The target was a type II toxin-antitoxin system RelE/ParE family toxin from Chloroflexota.

Target sequence: MYELRFLDAALDDLKRLDKGVARRVISRLDWLSVNFELLTPESLTGVLSDFYKFRVGDYRVIYQTLPEERIIIVHAIGHRRDIYRNG

Starting minibinder sequence: MLAAIMARIRREVLKNTEAANALKRFVLASLAVENDGDGDPRLKRRMRRAGRELHRVASRALRLSDEERRVLRDALEEHINQ

Modelled complex:
């Protein structure tokens, strides 16, 4: 299984979410970390091939993997309408 | 050489907030372009700006050689122009 790590900006993103949404996002990310090796998620292309999008309802999580260290690094969390606007 | 550079950037993200933010901004800008069906040129300009910032920050943090800087720049430009 992979270890979850949140960058400071991603922790700030979590704090902005409604509590119920934040709890659901964390629960889904925990599931992802346990199951990542069994999944074949589609990464972004090219130089960003270690980055992924993860959907939780109307919310999106942008994460990066370090396969050798078995770490998932959460970079951003936000509503699908907002997450890309001010990157 | 590119793979080695990208691996070094990935590791730098864990210990360098400036590098993490630059990489995140490039990723989010790239996704904004991908999600925009209208081809808004302002989004492409934002992605180019974020790419230049990532190049600058990574080059300094990793002390990239002239050759490594060229390799990274070309890869970022290729991604932007895909």

All structures and effects on binding described here are estimates from computer modelling, and none was measured.

In round 1, the binder substitution L31M was predicted to be deleterious. L31, in helix 2, had packed against target L44, K53, I62 and Y84, and methionine kept these contacts except for K53. Branched leucine may have suited this largely hydrophobic patch better than a more flexible chain. The starting design remained the parent sequence.

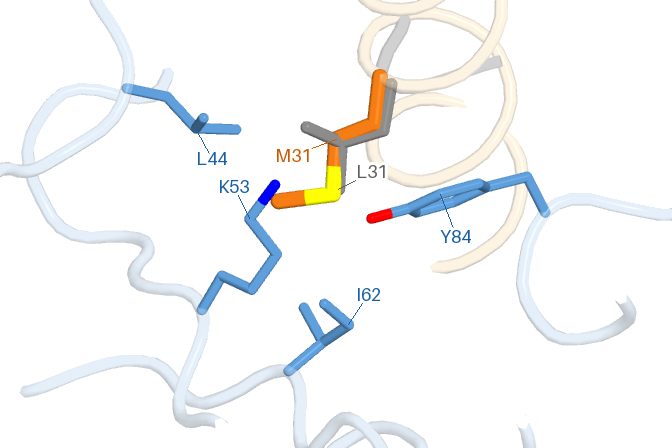
L31M beside target L44, K53, I62 and Y84, with the old side chain in gray, the new one in orange and target residues in blue. Only one of the repeated predictions is pictured each time, with dashes for its possible hydrogen bonds; a bond that most other predictions lack is treated as absent in the text.

Round 2 introduced M6R+K24R, and the modelled interaction got stronger. In helix 1, M6 had only packed against target V47, whereas arginine added hydrogen bonds to the V47 backbone and S49 and a salt bridge to D50. In helix 2, K24 had rested on target H75. R24 also reached L7 and A9, formed a salt bridge with D13 and hydrogen-bonded to the H75 backbone. Arginine's long reach and hydrogen-bonding tip plausibly suited both sites, although their contributions were not separated. The double variant became the parent sequence.

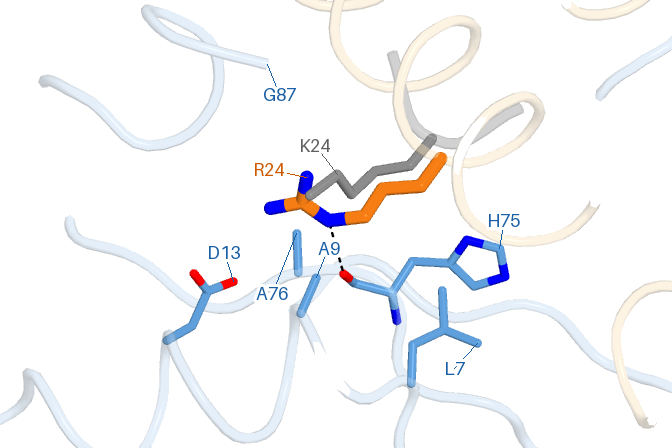
K24R with target L7, A9, D13, H75 and A76.

In round 3, L28S had a strongly negative predicted effect. L28, in helix 2, had packed against target A76, while serine only grazed Y84. The small polar side chain probably left a nonpolar surface uncovered.

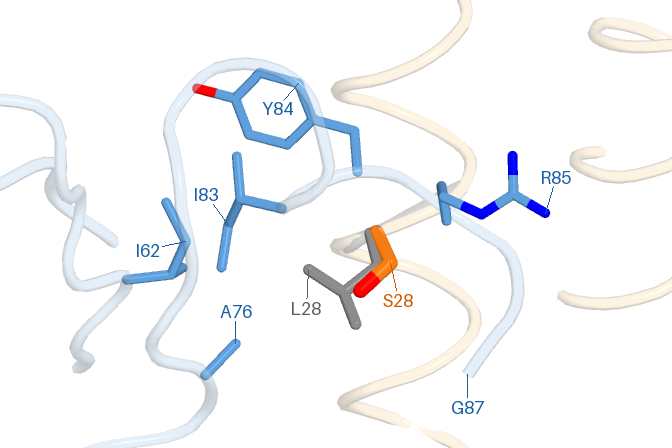
L28S with target I62, A76, I83 and Y84.

With R6N+A32V in round 4, the modelled interaction got weaker. Asparagine barely reached target V47 and lost the arginine's bonds to V47, S49 and D50. Position 32, in helix 2, packed against target Y84 as either alanine or valine. The shorter, uncharged residue at position 6 was a plausible cause, but valine, which is less favorable in helices, could also have contributed.

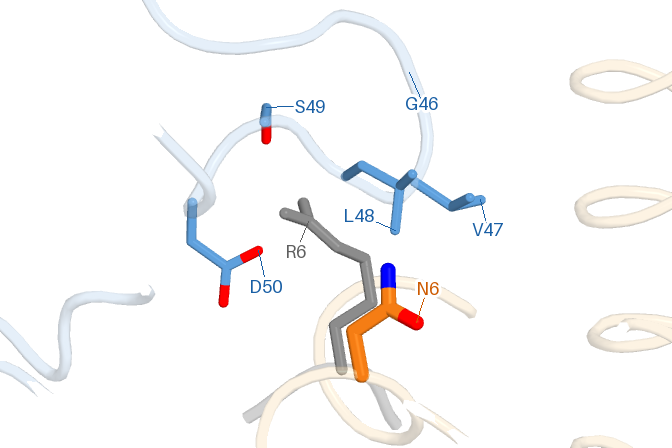
R6N beside the target loop from G46 to D50.

L28H, in round 5, was predicted to be highly deleterious. Histidine gave up the leucine's contact with target A76, lay against I83, N86 and G87, and hydrogen-bonded to the backbone of I83 and N86. These new contacts with the target's C-terminal tail, which may be mobile, apparently did not replace the hydrophobic packing.

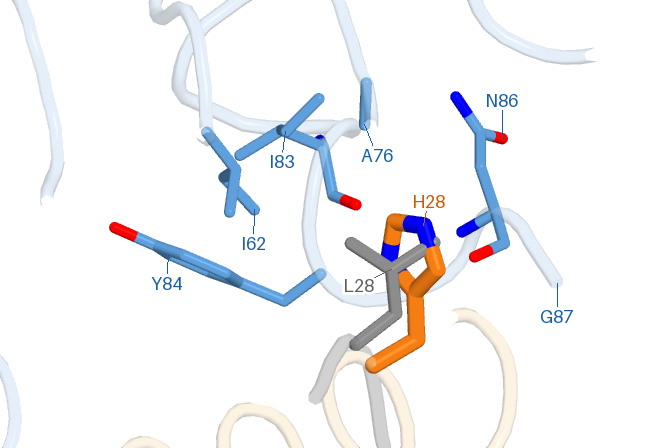
L28H with target A76, I83, N86 and G87.

Round 6 tested L28R, and the modelled interaction became much weaker. Arginine also left target A76, forming hydrogen bonds to the backbone of I83 and R85. As with histidine, polar bonds to the tail seemed a poor exchange for nonpolar contact.

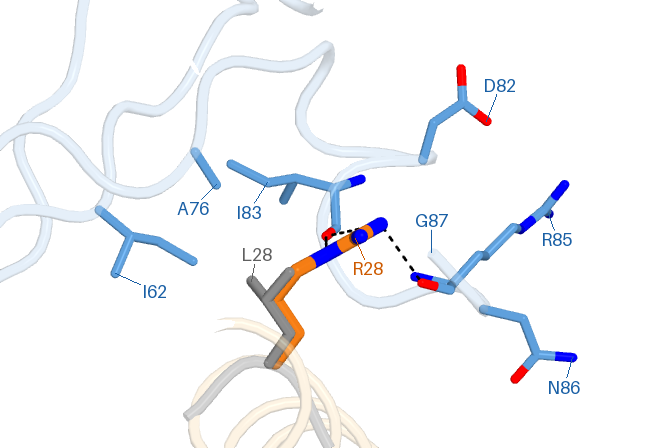
L28R with target A76, I83, R85 and N86.

For R24Y in round 7, the predicted effect was strongly negative. Tyrosine packed against target A9, H75 and A76, but lost the L7 contact, the D13 salt bridge and the hydrogen bond to the H75 backbone. Binder R6 also came away from target V47. Aromatic packing apparently could not stand in for a positive charge near D13.

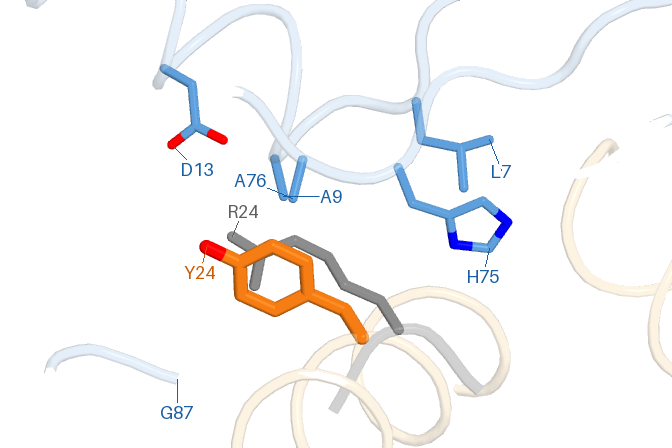
R24Y with target L7, A9, D13, H75 and A76.

In round 8, R24K+L28E greatly weakened the modelled interaction. Lysine kept the salt bridge to target D13 and packed against A9 and A76, but lost L7 and H75. Glutamate only brushed A76, I83 and Y84. The result matched the earlier polar replacements of L28, although the missing backbone hydrogen bond at position 24 may have added to the cost.

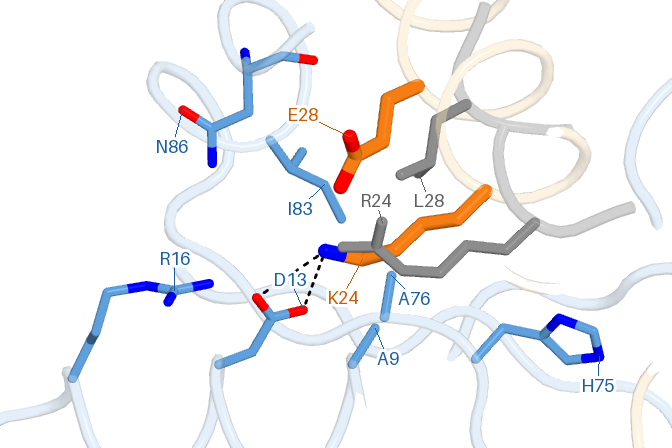
R24K+L28E with target A9, D13, H75, A76 and I83.

The round 9 substitution, L28Y, was predicted to be deleterious, though less so than serine, histidine or arginine at that position. Tyrosine preserved the packing against target A76 and extended to I83, N86 and G87, which may explain the smaller penalty. Its bulk may still have shifted the binder, since R6 lost contact with target V47 and L14 with target L66.

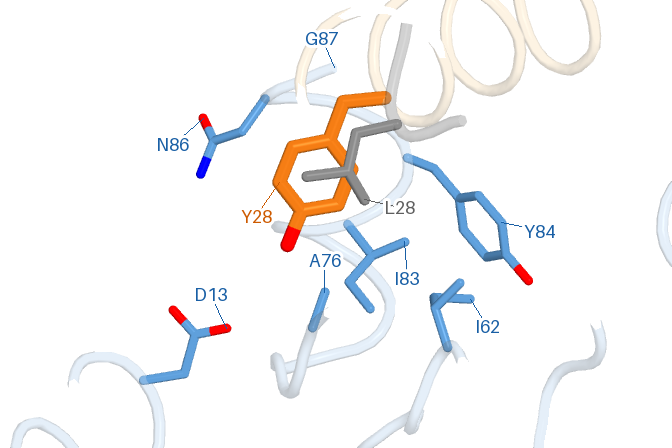
L28Y with target A76, I83, N86 and G87.

Round 10 introduced V27K, with a large negative predicted effect. V27, in helix 2, had packed against target L48 and F51, and lysine kept only F51. The salt bridges from binder R6 to target D50 and from binder R24 to target D13 were also lost. A long charged side chain probably fitted poorly into this hydrophobic site and disturbed the surrounding interface.

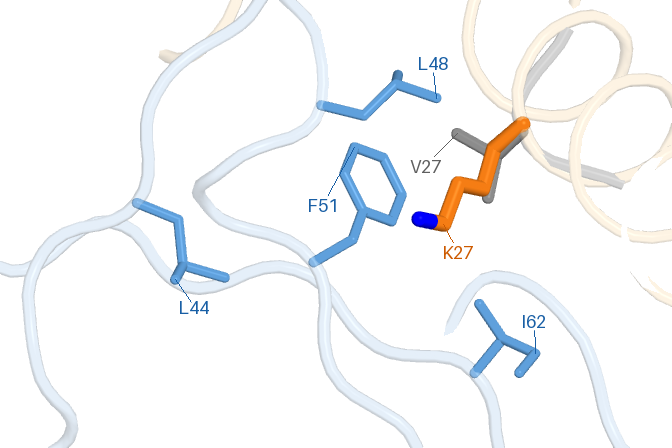
V27K with target L44, L48, F51 and I62.

In round 11, R10T+A75M was predicted to be neutral. R10, in helix 1, had packed against target D50 and L66 and formed a salt bridge with D50. Threonine kept L66 and exchanged D50 for packing and a hydrogen bond with Q64. In helix 4, methionine turned the slight contact of A75 with target V47 into fuller packing. Either both substitutions mattered little or their effects cancelled, and the parent sequence stayed unchanged.

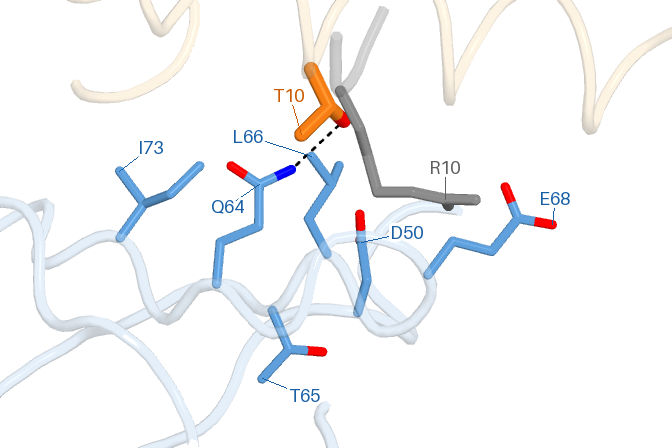
R10T with target D50, Q64 and L66.

The modelled interaction got weaker with R6K+A20L in round 12. Despite its positive charge, lysine kept no stable target contact, losing those of arginine with V47, S49 and D50. Leucine at position 20, in helix 2, packed against target L7 just as alanine had. Charge alone seemed insufficient at position 6, but binder L14 and L23 also lost contact with target I73 and H75, respectively, so the larger residue at position 20 may have shared responsibility.

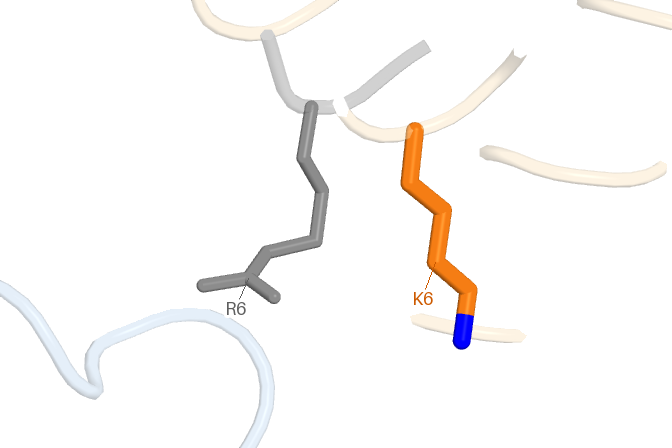
R6K, with the old binder laid onto the new pose and no target residue close enough to be drawn.

F26L+N35G, in round 13, left the modelled interaction essentially unchanged. In helix 2, the packing of F26 against target L48 dwindled to a light touch, and glycine lost the contact of N35 with target Y84. Both contacts therefore appeared to be peripheral. The pair was not carried forward.

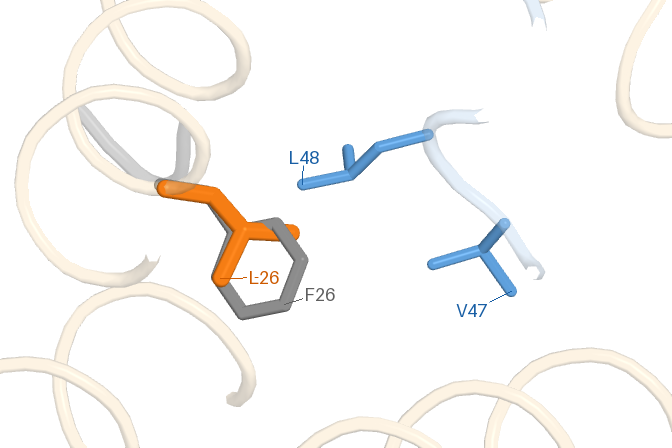
F26L with target V47 and L48.

In round 14, the predicted effect of L23A+L31Q was negative. L23, in helix 2, had packed against target F51 and H75, whereas alanine only grazed L48 and F51. Glutamine at position 31 kept target L44 and Y84 but lost I62. Both substitutions reduced hydrophobic coverage of the target's strands, a likely cost that could not be assigned to either alone.

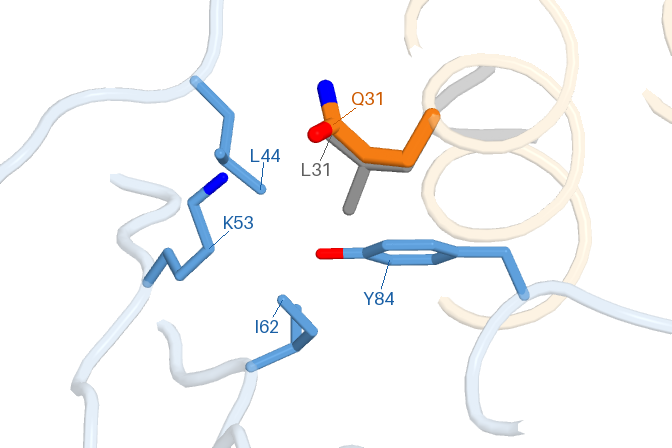
L31Q with target L44, K53, I62 and Y84.

Round 15 combined R24Q+L28D, which was predicted to be highly deleterious. The complex could not be modelled reliably, so the new contacts were unknown. Removing the positive charge near target D13 while placing an acid at the nonpolar A76 site may have undermined neighboring anchors together.

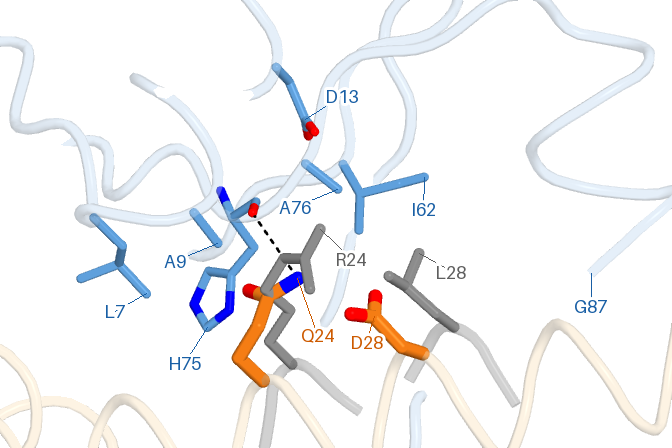
R24Q+L28D with target A9, D13, H75 and A76.

V27P weakened the modelled interaction in round 16. Like valine, proline packed against target L48 and F51, so the contacts did not explain the result. Proline cannot donate a backbone hydrogen bond and may have strained helix 2, although its predicted cost was smaller than that of the charged lysine.

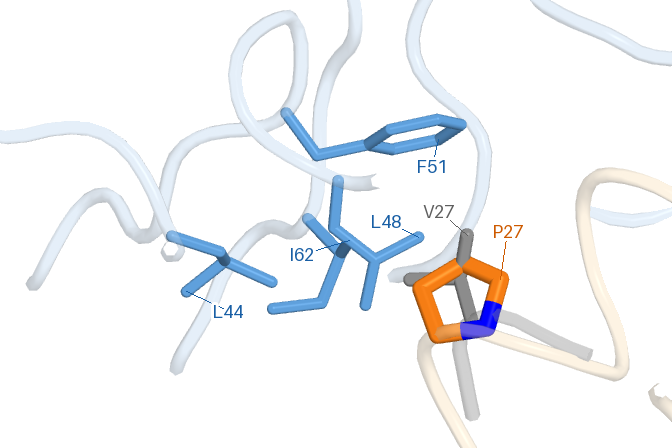
V27P with target L44, L48, F51 and I62.

For R24D+A75R in round 17, the predicted effect was strongly negative. Aspartate packed against target L7 and H75 and hydrogen-bonded to H75, but lost A9 and the D13 salt bridge. Arginine at position 75, like alanine, made only marginal contact with target V47. The charge reversal near D13 was the more likely cause, in keeping with the other uncharged or acidic trend at position 24, but it was not tested alone.

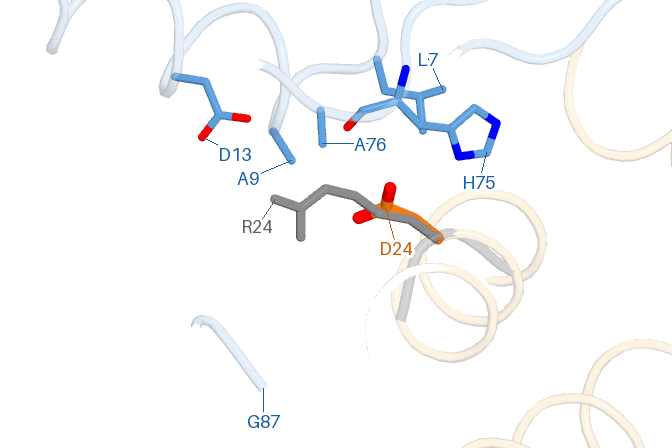
R24D with target L7, A9, D13 and H75.

In round 18, R10A was predicted to be beneficial. Alanine kept the packing against target L66 and gave up the arginine's contacts with D50. Nearby, binder R11 gained packing against target L66 and a salt bridge to E69, and binder L14 moved from target L66 to R5. Binder R6 lost its bonds to D50 and the V47 backbone. The small, helix-favoring residue may have let helix 1 settle differently, and the salt bridge from position 10 appeared dispensable, as it had with threonine. This variant became the parent sequence.

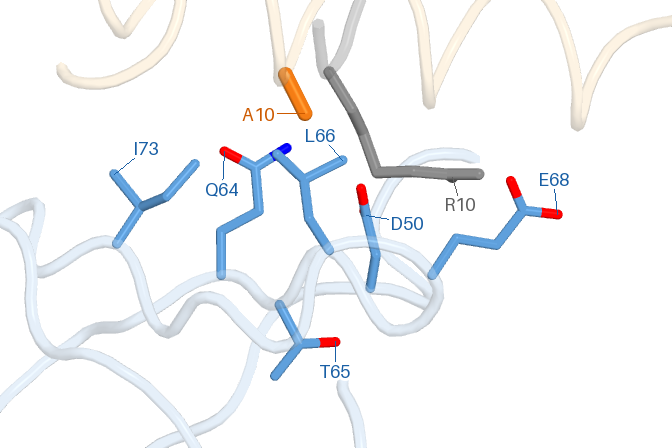
R10A with target D50, Q64, L66 and I73.

The best design overall carried M6R+R10A+K24R. Its interface was modelled with confidence, and its predicted interaction was much stronger than that of the starting design.

Final sequence: MLAAIRARIAREVLKNTEAANALRRFVLASLAVENDGDGDPRLKRRMRRAGRELHRVASRALRLSDEERRVLRDALEEHINQ

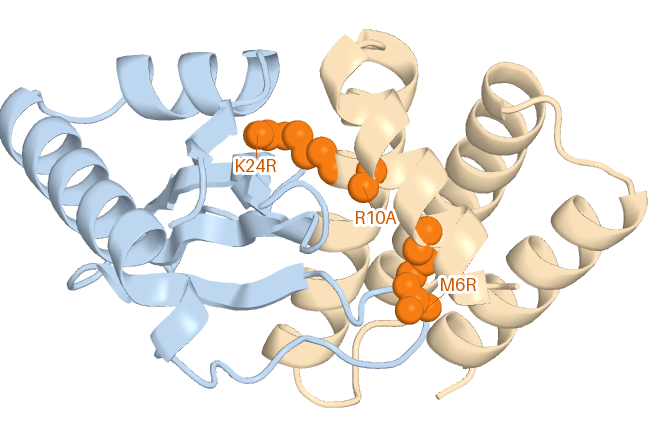
The final complex, with the target in pale blue, the binder in pale orange and the side chains that differ from the start as orange spheres.

For this target, the predictions favored a hydrophobic face on binder helix 2. Its clearest requirements were valine at position 27 against target L48 and F51, leucine at 28 against A76 and Y84, and leucine at 31 against L44, I62 and Y84. Leucine at 23, against target F51 and H75, probably helped too, although it was changed only in a pair. Beside this face, the predictions favored arginine at position 24, where it could reach both target D13 and the H75 backbone.

On helix 1, the predictions favored alanine at position 10 against target L66 and, on evidence from paired substitutions only, arginine at 6 against V47 and S49. The final model needed no salt bridge to target D50. Binder positions 26, 35 and 75 appeared more tolerant. The changes to avoid, according to the models, were polar, charged or aromatic residues at binder position 28, lysine or proline at 27, methionine at 31, and loss of the positive charge at 24. Added hydrogen bonds to the target's tail did not make up for lost hydrophobic packing.